# Designing a minibinder against RsfS

The target is ribosomal silencing factor RsfS, from Pseudomonadota.

Target sequence: MTDLEHILSSLDDMKGVDITPLDVSTLTSITDHMVIVTGKNTRHTRSMMLALIDLYPSLTCGKPVIEGDDYNEWILVNFGDVIVHIMLAHVRDYYAIEKLWSKDL

Starting binder sequence: SGSKFIFLTMLYLMIENLELLIRMMKEAKEKGDDERIEKLVDQAKEVIKILEKVLKDSEEFSDDPEIAEARKEAKRLVKIAKKLIKEVEN

All the structures and binding outcomes here are computational predictions, and none has been measured.

## Around target L100 and the binder's N-terminus

We begin with Q to F at position 43, in the binder's second helix. The glutamine hydrogen-bonds to the backbone of target K99 and L100 and lies against S102 and L105. This mutation is predicted to destabilize the complex severely. Phenylalanine reaches target L100, K103 and L105, but it offers the backbone no polar partner, which probably explains the cost.

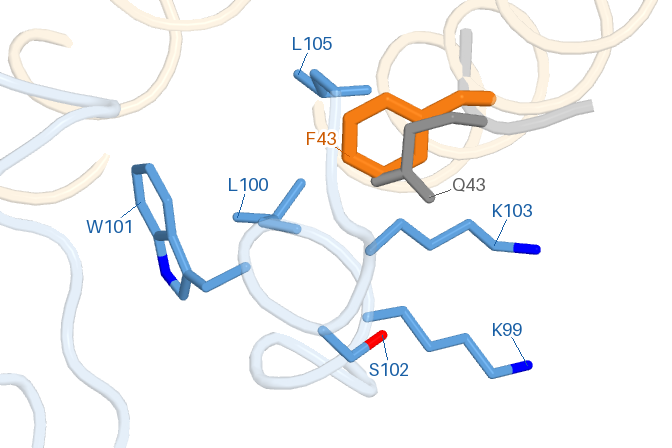
Q to F at position 43 near target K99, L100 and L105, with the old side chain gray, the new one orange and target residues blue. Each close-up shows one of several predicted models, with close polar atoms joined by dashes; the discussion ignores those that don't recur across predictions.

Next comes S to T at position 3, in the binder's N-terminal loop, where serine only grazes target G68 and D69. The change is predicted to be neutral. Threonine rests against target D69, but an extra methyl group beside a charged residue presumably adds little.

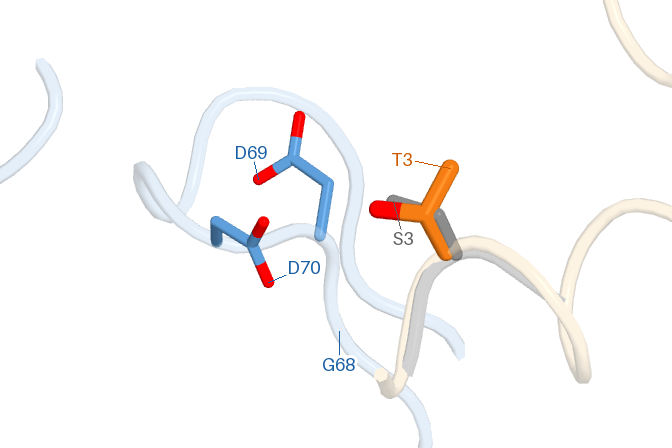
S to T at position 3, beside target G68, D69 and D70.

Now take three mutations together: F to Y at position 7, N to D at position 17, and V to I at position 54. Binder F7 and V54 both contact target Y95, while N17 hydrogen-bonds to the backbone of target L100. The design ranks about level with the baseline, our best design so far. Y7 now bonds to target Y95, D17 bonds to W101 instead of L100, and I54 also reaches W74. Gains and losses may cancel.

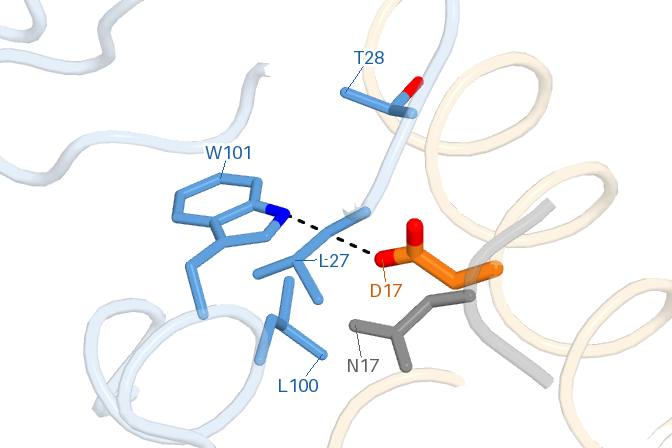
N to D at position 17, near target L100 and W101.

## The target's I30 patch and its neighbors

This trial combines S to T at position 1, L to V at position 13, and L to R at position 21. Binder L13, in the first helix, sits on target I30 and M34; S1 and L21 merely brush target D70 and L105, respectively. The modelled interaction gets weaker. V13 adds target W101 and R21 bonds to the L100 backbone, but binder Q43 loses its bond to the K99 backbone. We cannot single out one cause.

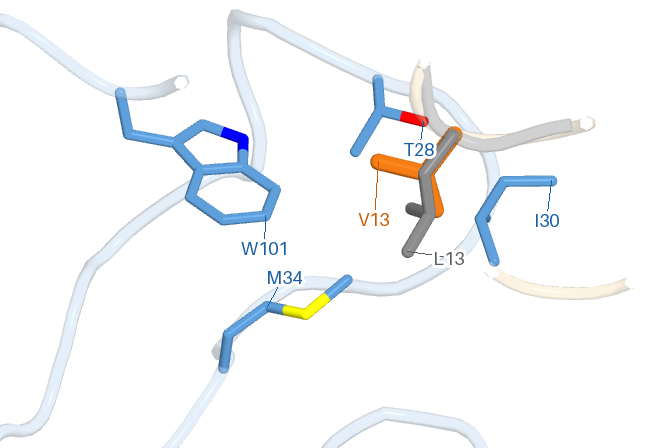
L to V at position 13, among target T28, I30, M34 and W101.

On the second helix, consider I to Q at position 50, where isoleucine nestles against target K99 and L100. The calculation disfavors it. Glutamine keeps only the L100 contact, and a polar amide is probably a poor match for leucine and the hydrocarbon stem of lysine.

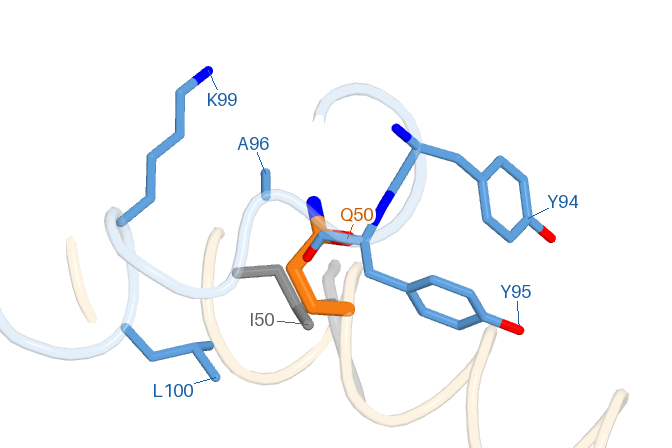
I to Q at position 50, near target K99 and L100.

What about L to F at position 13, where leucine meets target I30 and M34? The ranking hardly moves. The ring keeps both partners and adds target W101, while binder D57 loses its bond to target Y94. There appears to be room for a ring, with no net reward.

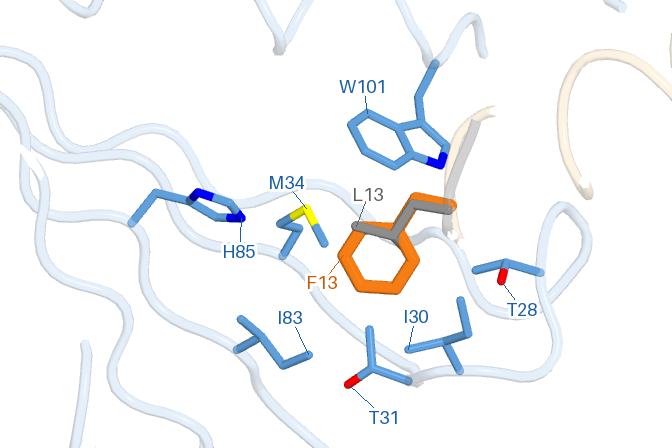
L to F at position 13, facing target I30, M34 and W101.

One helical turn along, we have E to K at position 16. The glutamate hydrogen-bonds to target T28 and S29, including the S29 backbone, and touches I30. The mutation is predicted to be deleterious. Lysine retains only I30. The lost bonds may contribute, as may placing a positive charge by a loop that offers hydrogen-bond donors.

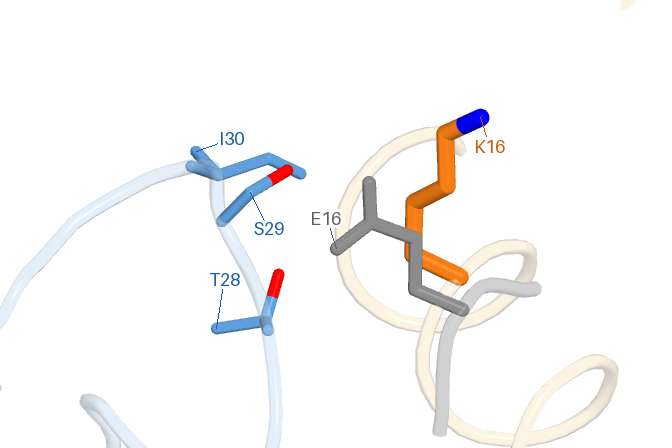
E to K at position 16, beside target T28, S29 and I30.

## Around target W74 and Y95

Near the start of the first helix comes F to W at position 5, where phenylalanine leans on target E67. The modelled interaction is essentially unchanged. Tryptophan leans on the same residue, so its larger ring seems to find nothing further to cover.

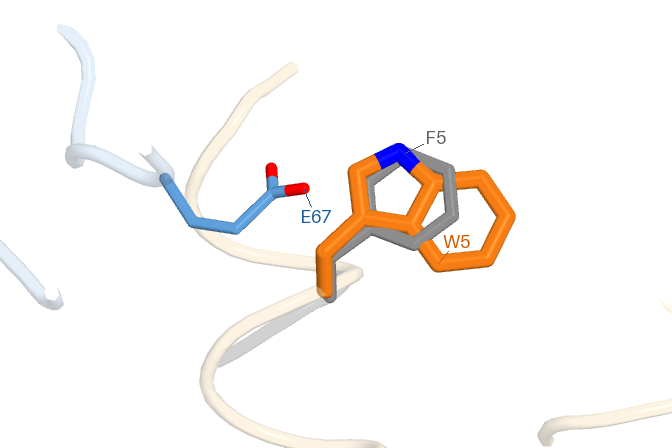
F to W at position 5, next to target E67.

The next trial joins S to G at position 1, G to I at position 2, and V to L at position 54. Binder S1 and G2 scarcely reach target D70 and G68, and V54 contacts target Y95. The combination is predicted to stabilize the complex, and becomes the baseline. The G1 backbone bonds to target E73, while I2 and L54 both pack against target W74 and Y95. Covering those rings with hydrophobic side chains is a plausible benefit, although no mutation can take the credit alone.

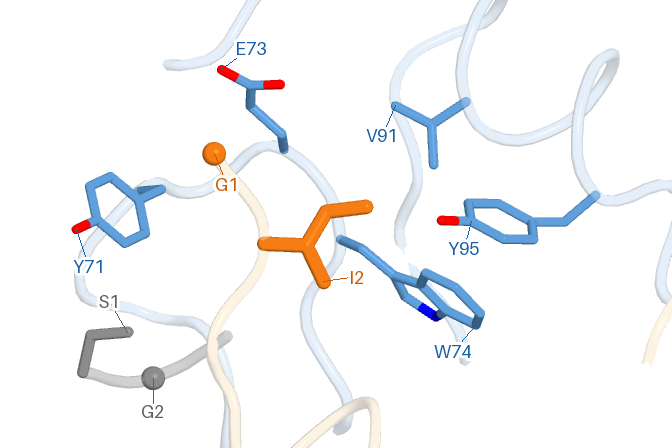
G to I at position 2 and S to G at position 1, near target E73, W74 and Y95, with the old binder laid onto the new pose.

## The target's C-terminal stretch and T28 loop

We return to the second helix for Q to H at position 43. Here glutamine bonds to the backbone of target K99 and L100 and touches L105. The calculation shows no real preference. Histidine keeps the L100 bond and packs against L100 and L105. Compared with phenylalanine, this suggests that a ring is acceptable if it can still hydrogen-bond.

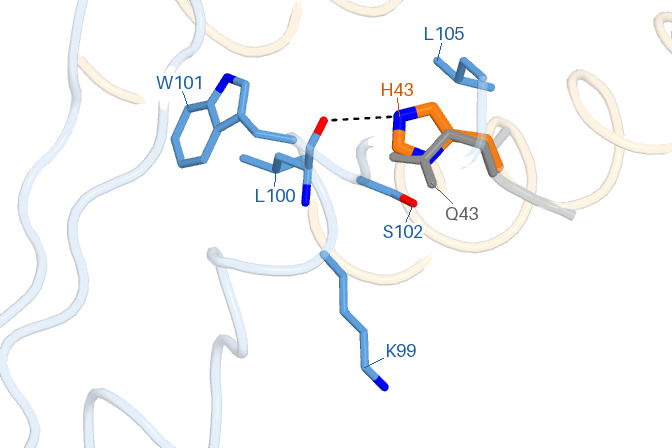
Q to H at position 43, near target K99, L100 and L105.

Now we combine M to L at position 14, E to V at position 16, and L to I at position 54. Binder M14 touches target L100, E16 bonds to T28 and S29, and L54 contacts W74 and Y95. The set is predicted to be neutral. L14 and I54 keep their partners, while V16 trades the hydrogen bonds for contact with target I30. Those bonds are thus dispensable in this combination, hinting that charge contributed to lysine's penalty.

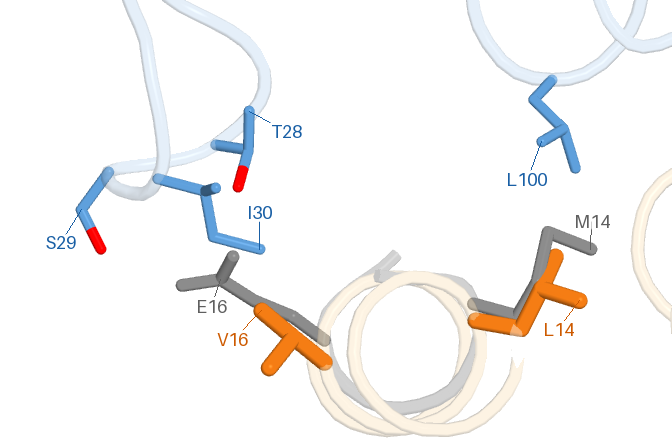
E to V at position 16 and M to L at position 14, with target T28, S29, I30 and L100.

With E to D at position 46, we shorten a side chain that lies along target K99. The design ranks much as before. Aspartate forms a salt bridge with target K103, while binder N17 loses its bond to the L100 backbone. A salt bridge that competes with water may be worth little.

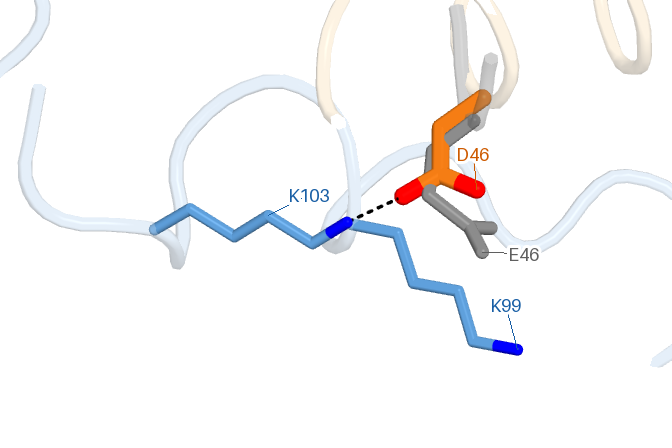
E to D at position 46, near target K99 and K103.

## The binder's first helix

Here the mutations are M to F at position 10, E to Q at position 16, and L to A at position 20. Binder M10 contacts target W74 and H85, E16 bonds to T28 and S29, and L20 touches L27. The modelled interaction gets much weaker. F10 adds target I97, Q16 touches only I30, and A20 has no stable partner. Since valine at 16 was tolerated in another combination, crowding at 10 or lost packing at 20 may matter more than the missing bonds.

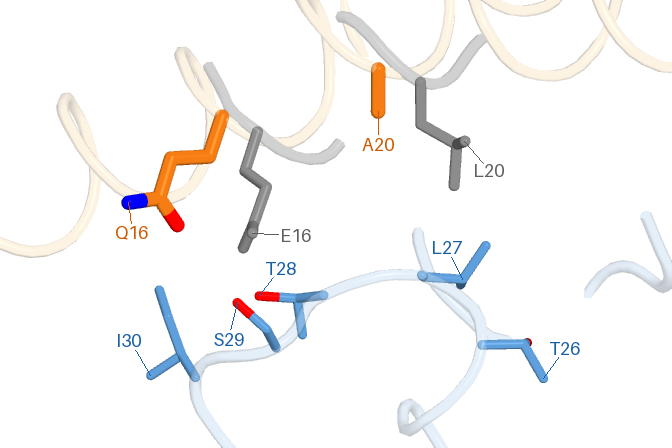
E to Q at position 16 and L to A at position 20, along target residues T26 to I30.

Then comes L to I at position 13, where leucine now contacts target T28, I30, M34 and W101. This mutation is favored by the calculation and joins the baseline. Isoleucine touches only I30, but elsewhere binder I6 gains target I75, F7 regains Y95, and M10 regains I97. Its shape may let the helix settle differently, though other contacts are lost and the explanation remains uncertain.

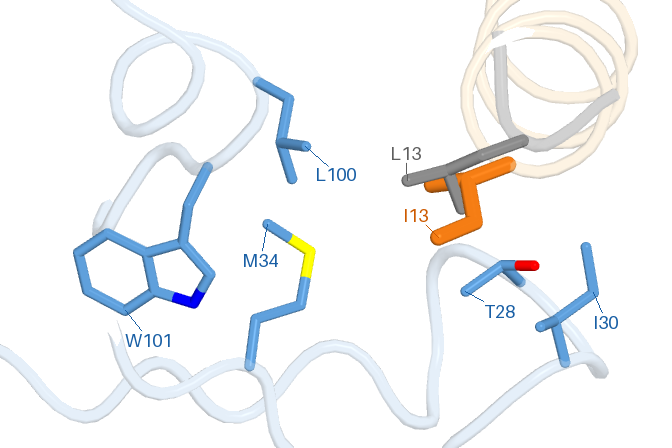
L to I at position 13, among target T28, I30, M34 and W101.

Consider M to Y at position 10, L to V at position 20, and L to K at position 21. Binder M10 sits against target W74 and I97; L20 skims T26 and L27, and L21 skims L105. The design ranks far worse. Y10 adds target H85, V20 loses touch, and K21 stays marginal. Binder I6 and F7 also lose target I75 and Y95. Again a ring at 10 accompanies a smaller residue at 20, so we cannot separate their effects.

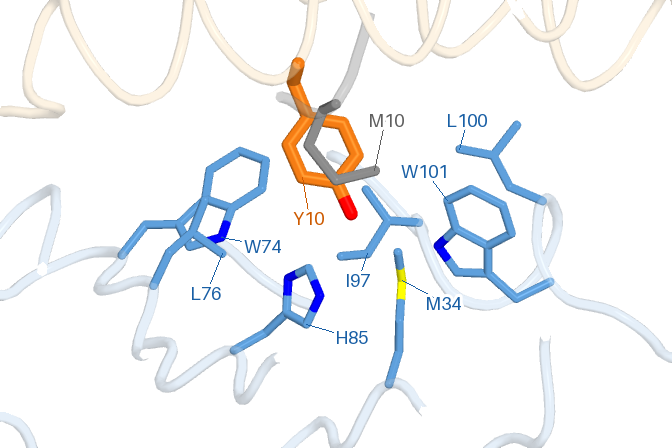
M to Y at position 10, surrounded by target W74, H85 and I97.

## The binder's N-terminal end and the interface margins

This trial brings S to Y at position 3, Y to M at position 12, and L to T at position 40. Binder S3 grazes target E67 and G68, Y12 grazes I30, and L40 rests on L105. Together they are predicted to destabilize the complex. Y3 meets target D69, M12 remains peripheral, and T40 hardly reaches L105. Binder I2 also loses target W74 and Y95, so reduced hydrophobic packing at either end could be responsible.

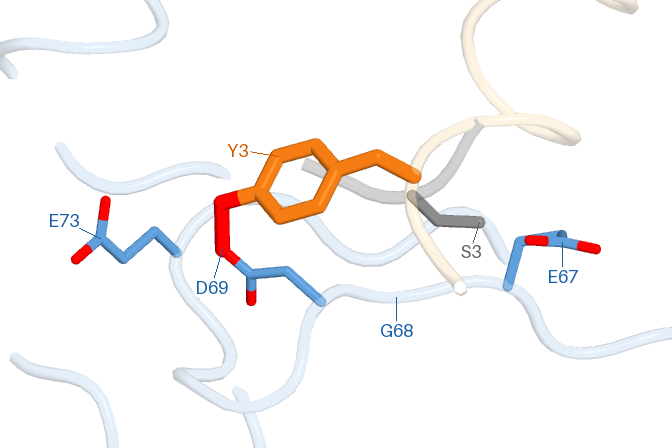
S to Y at position 3, near target E67, G68 and D69.

With I to V at position 6, we remove one carbon from a residue touching target E67, W74, I75 and L76. The result ranks worse than the baseline. Valine no longer reaches I75, and binder F7 and M10 lose target Y95 and I97. That carbon probably helps seat the helix against the target's strands.

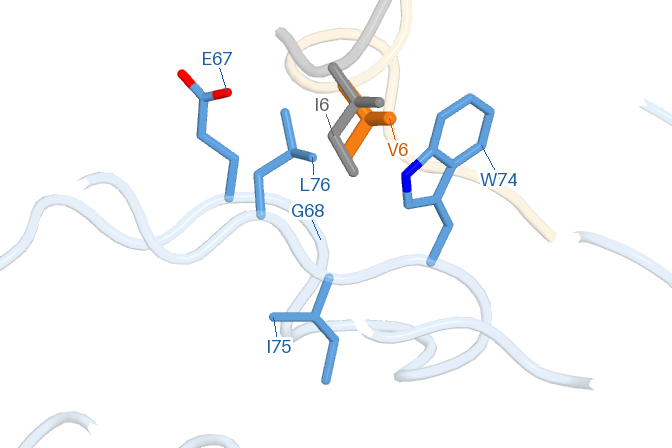
I to V at position 6, against target E67, W74, I75 and L76.

## The target's tyrosine pair and the I30 patch

Back on the second helix is D to F at position 57, where aspartate hydrogen-bonds to target Y94 and Y95. The calculation strongly disfavors the mutation. Phenylalanine touches Y94 but loses both bonds. A carboxylate is a good acceptor for tyrosine hydroxyls, and ring contact apparently cannot replace it.

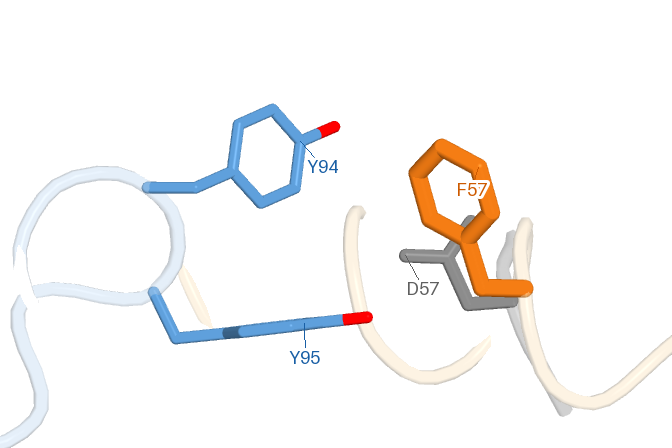
D to F at position 57, beside target Y94 and Y95.

Now take I to L at position 13, L to W at position 54, and K to M at position 56. Binder I13 contacts target I30, L54 contacts Y95, and K56 just brushes Y94. The set is predicted to be highly deleterious. L13 recovers its broader contacts, W54 touches target W74 and Y95, and M56 has no lasting partner. Undoing the favored mutation at 13 probably costs something, and bulky tryptophan may displace binder I2, which loses target Y95.

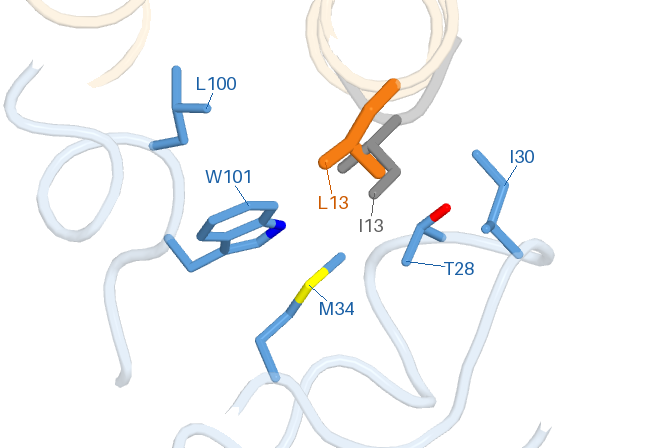
I to L at position 13, with target T28, I30, M34 and W101.

## What the target wants from a binder

The best design carries S to G at position 1, G to I at position 2, L to I at position 13, and V to L at position 54. It ranks far better than the start, with a confidently predicted interface.

Final binder sequence: GISKFIFLTMLYIMIENLELLIRMMKEAKEKGDDERIEKLVDQAKEVIKILEKLLKDSEEFSDDPEIAEARKEAKRLVKIAKKLIKEVEN

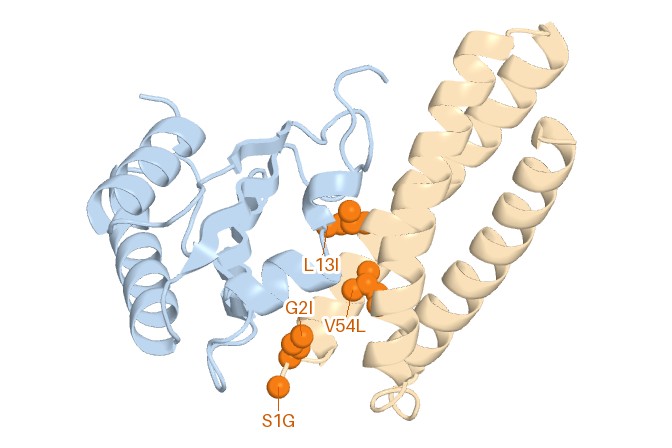
The whole final complex, with the target pale blue, the binder pale orange and side chains that differ from the start as orange spheres.

The predictions favor aliphatic side chains on the target's hydrophobic surface. Single mutations support isoleucine at binder position 6 against target W74, I75 and L76, at 13 against I30, and at 50 against K99 and L100. Combined mutations suggest isoleucine at 2 and leucine or isoleucine at 54, by target W74 and Y95.

They also favor two polar anchors on the binder: aspartate at 57 for target Y94 and Y95, and glutamine or histidine at 43 for the backbone around target L100. Conservative swaps at binder positions 3, 5 and 46 make little predicted difference.

The calculation argues against phenylalanine at either anchor, valine at 6, glutamine at 50 and lysine at 16. With less certainty, because they come only in combinations, it argues against rings at 10, smaller residues at 20 and tryptophan at 54. Throughout, the predictions seem to reward how well a side chain fits more than how many neighbors it touches.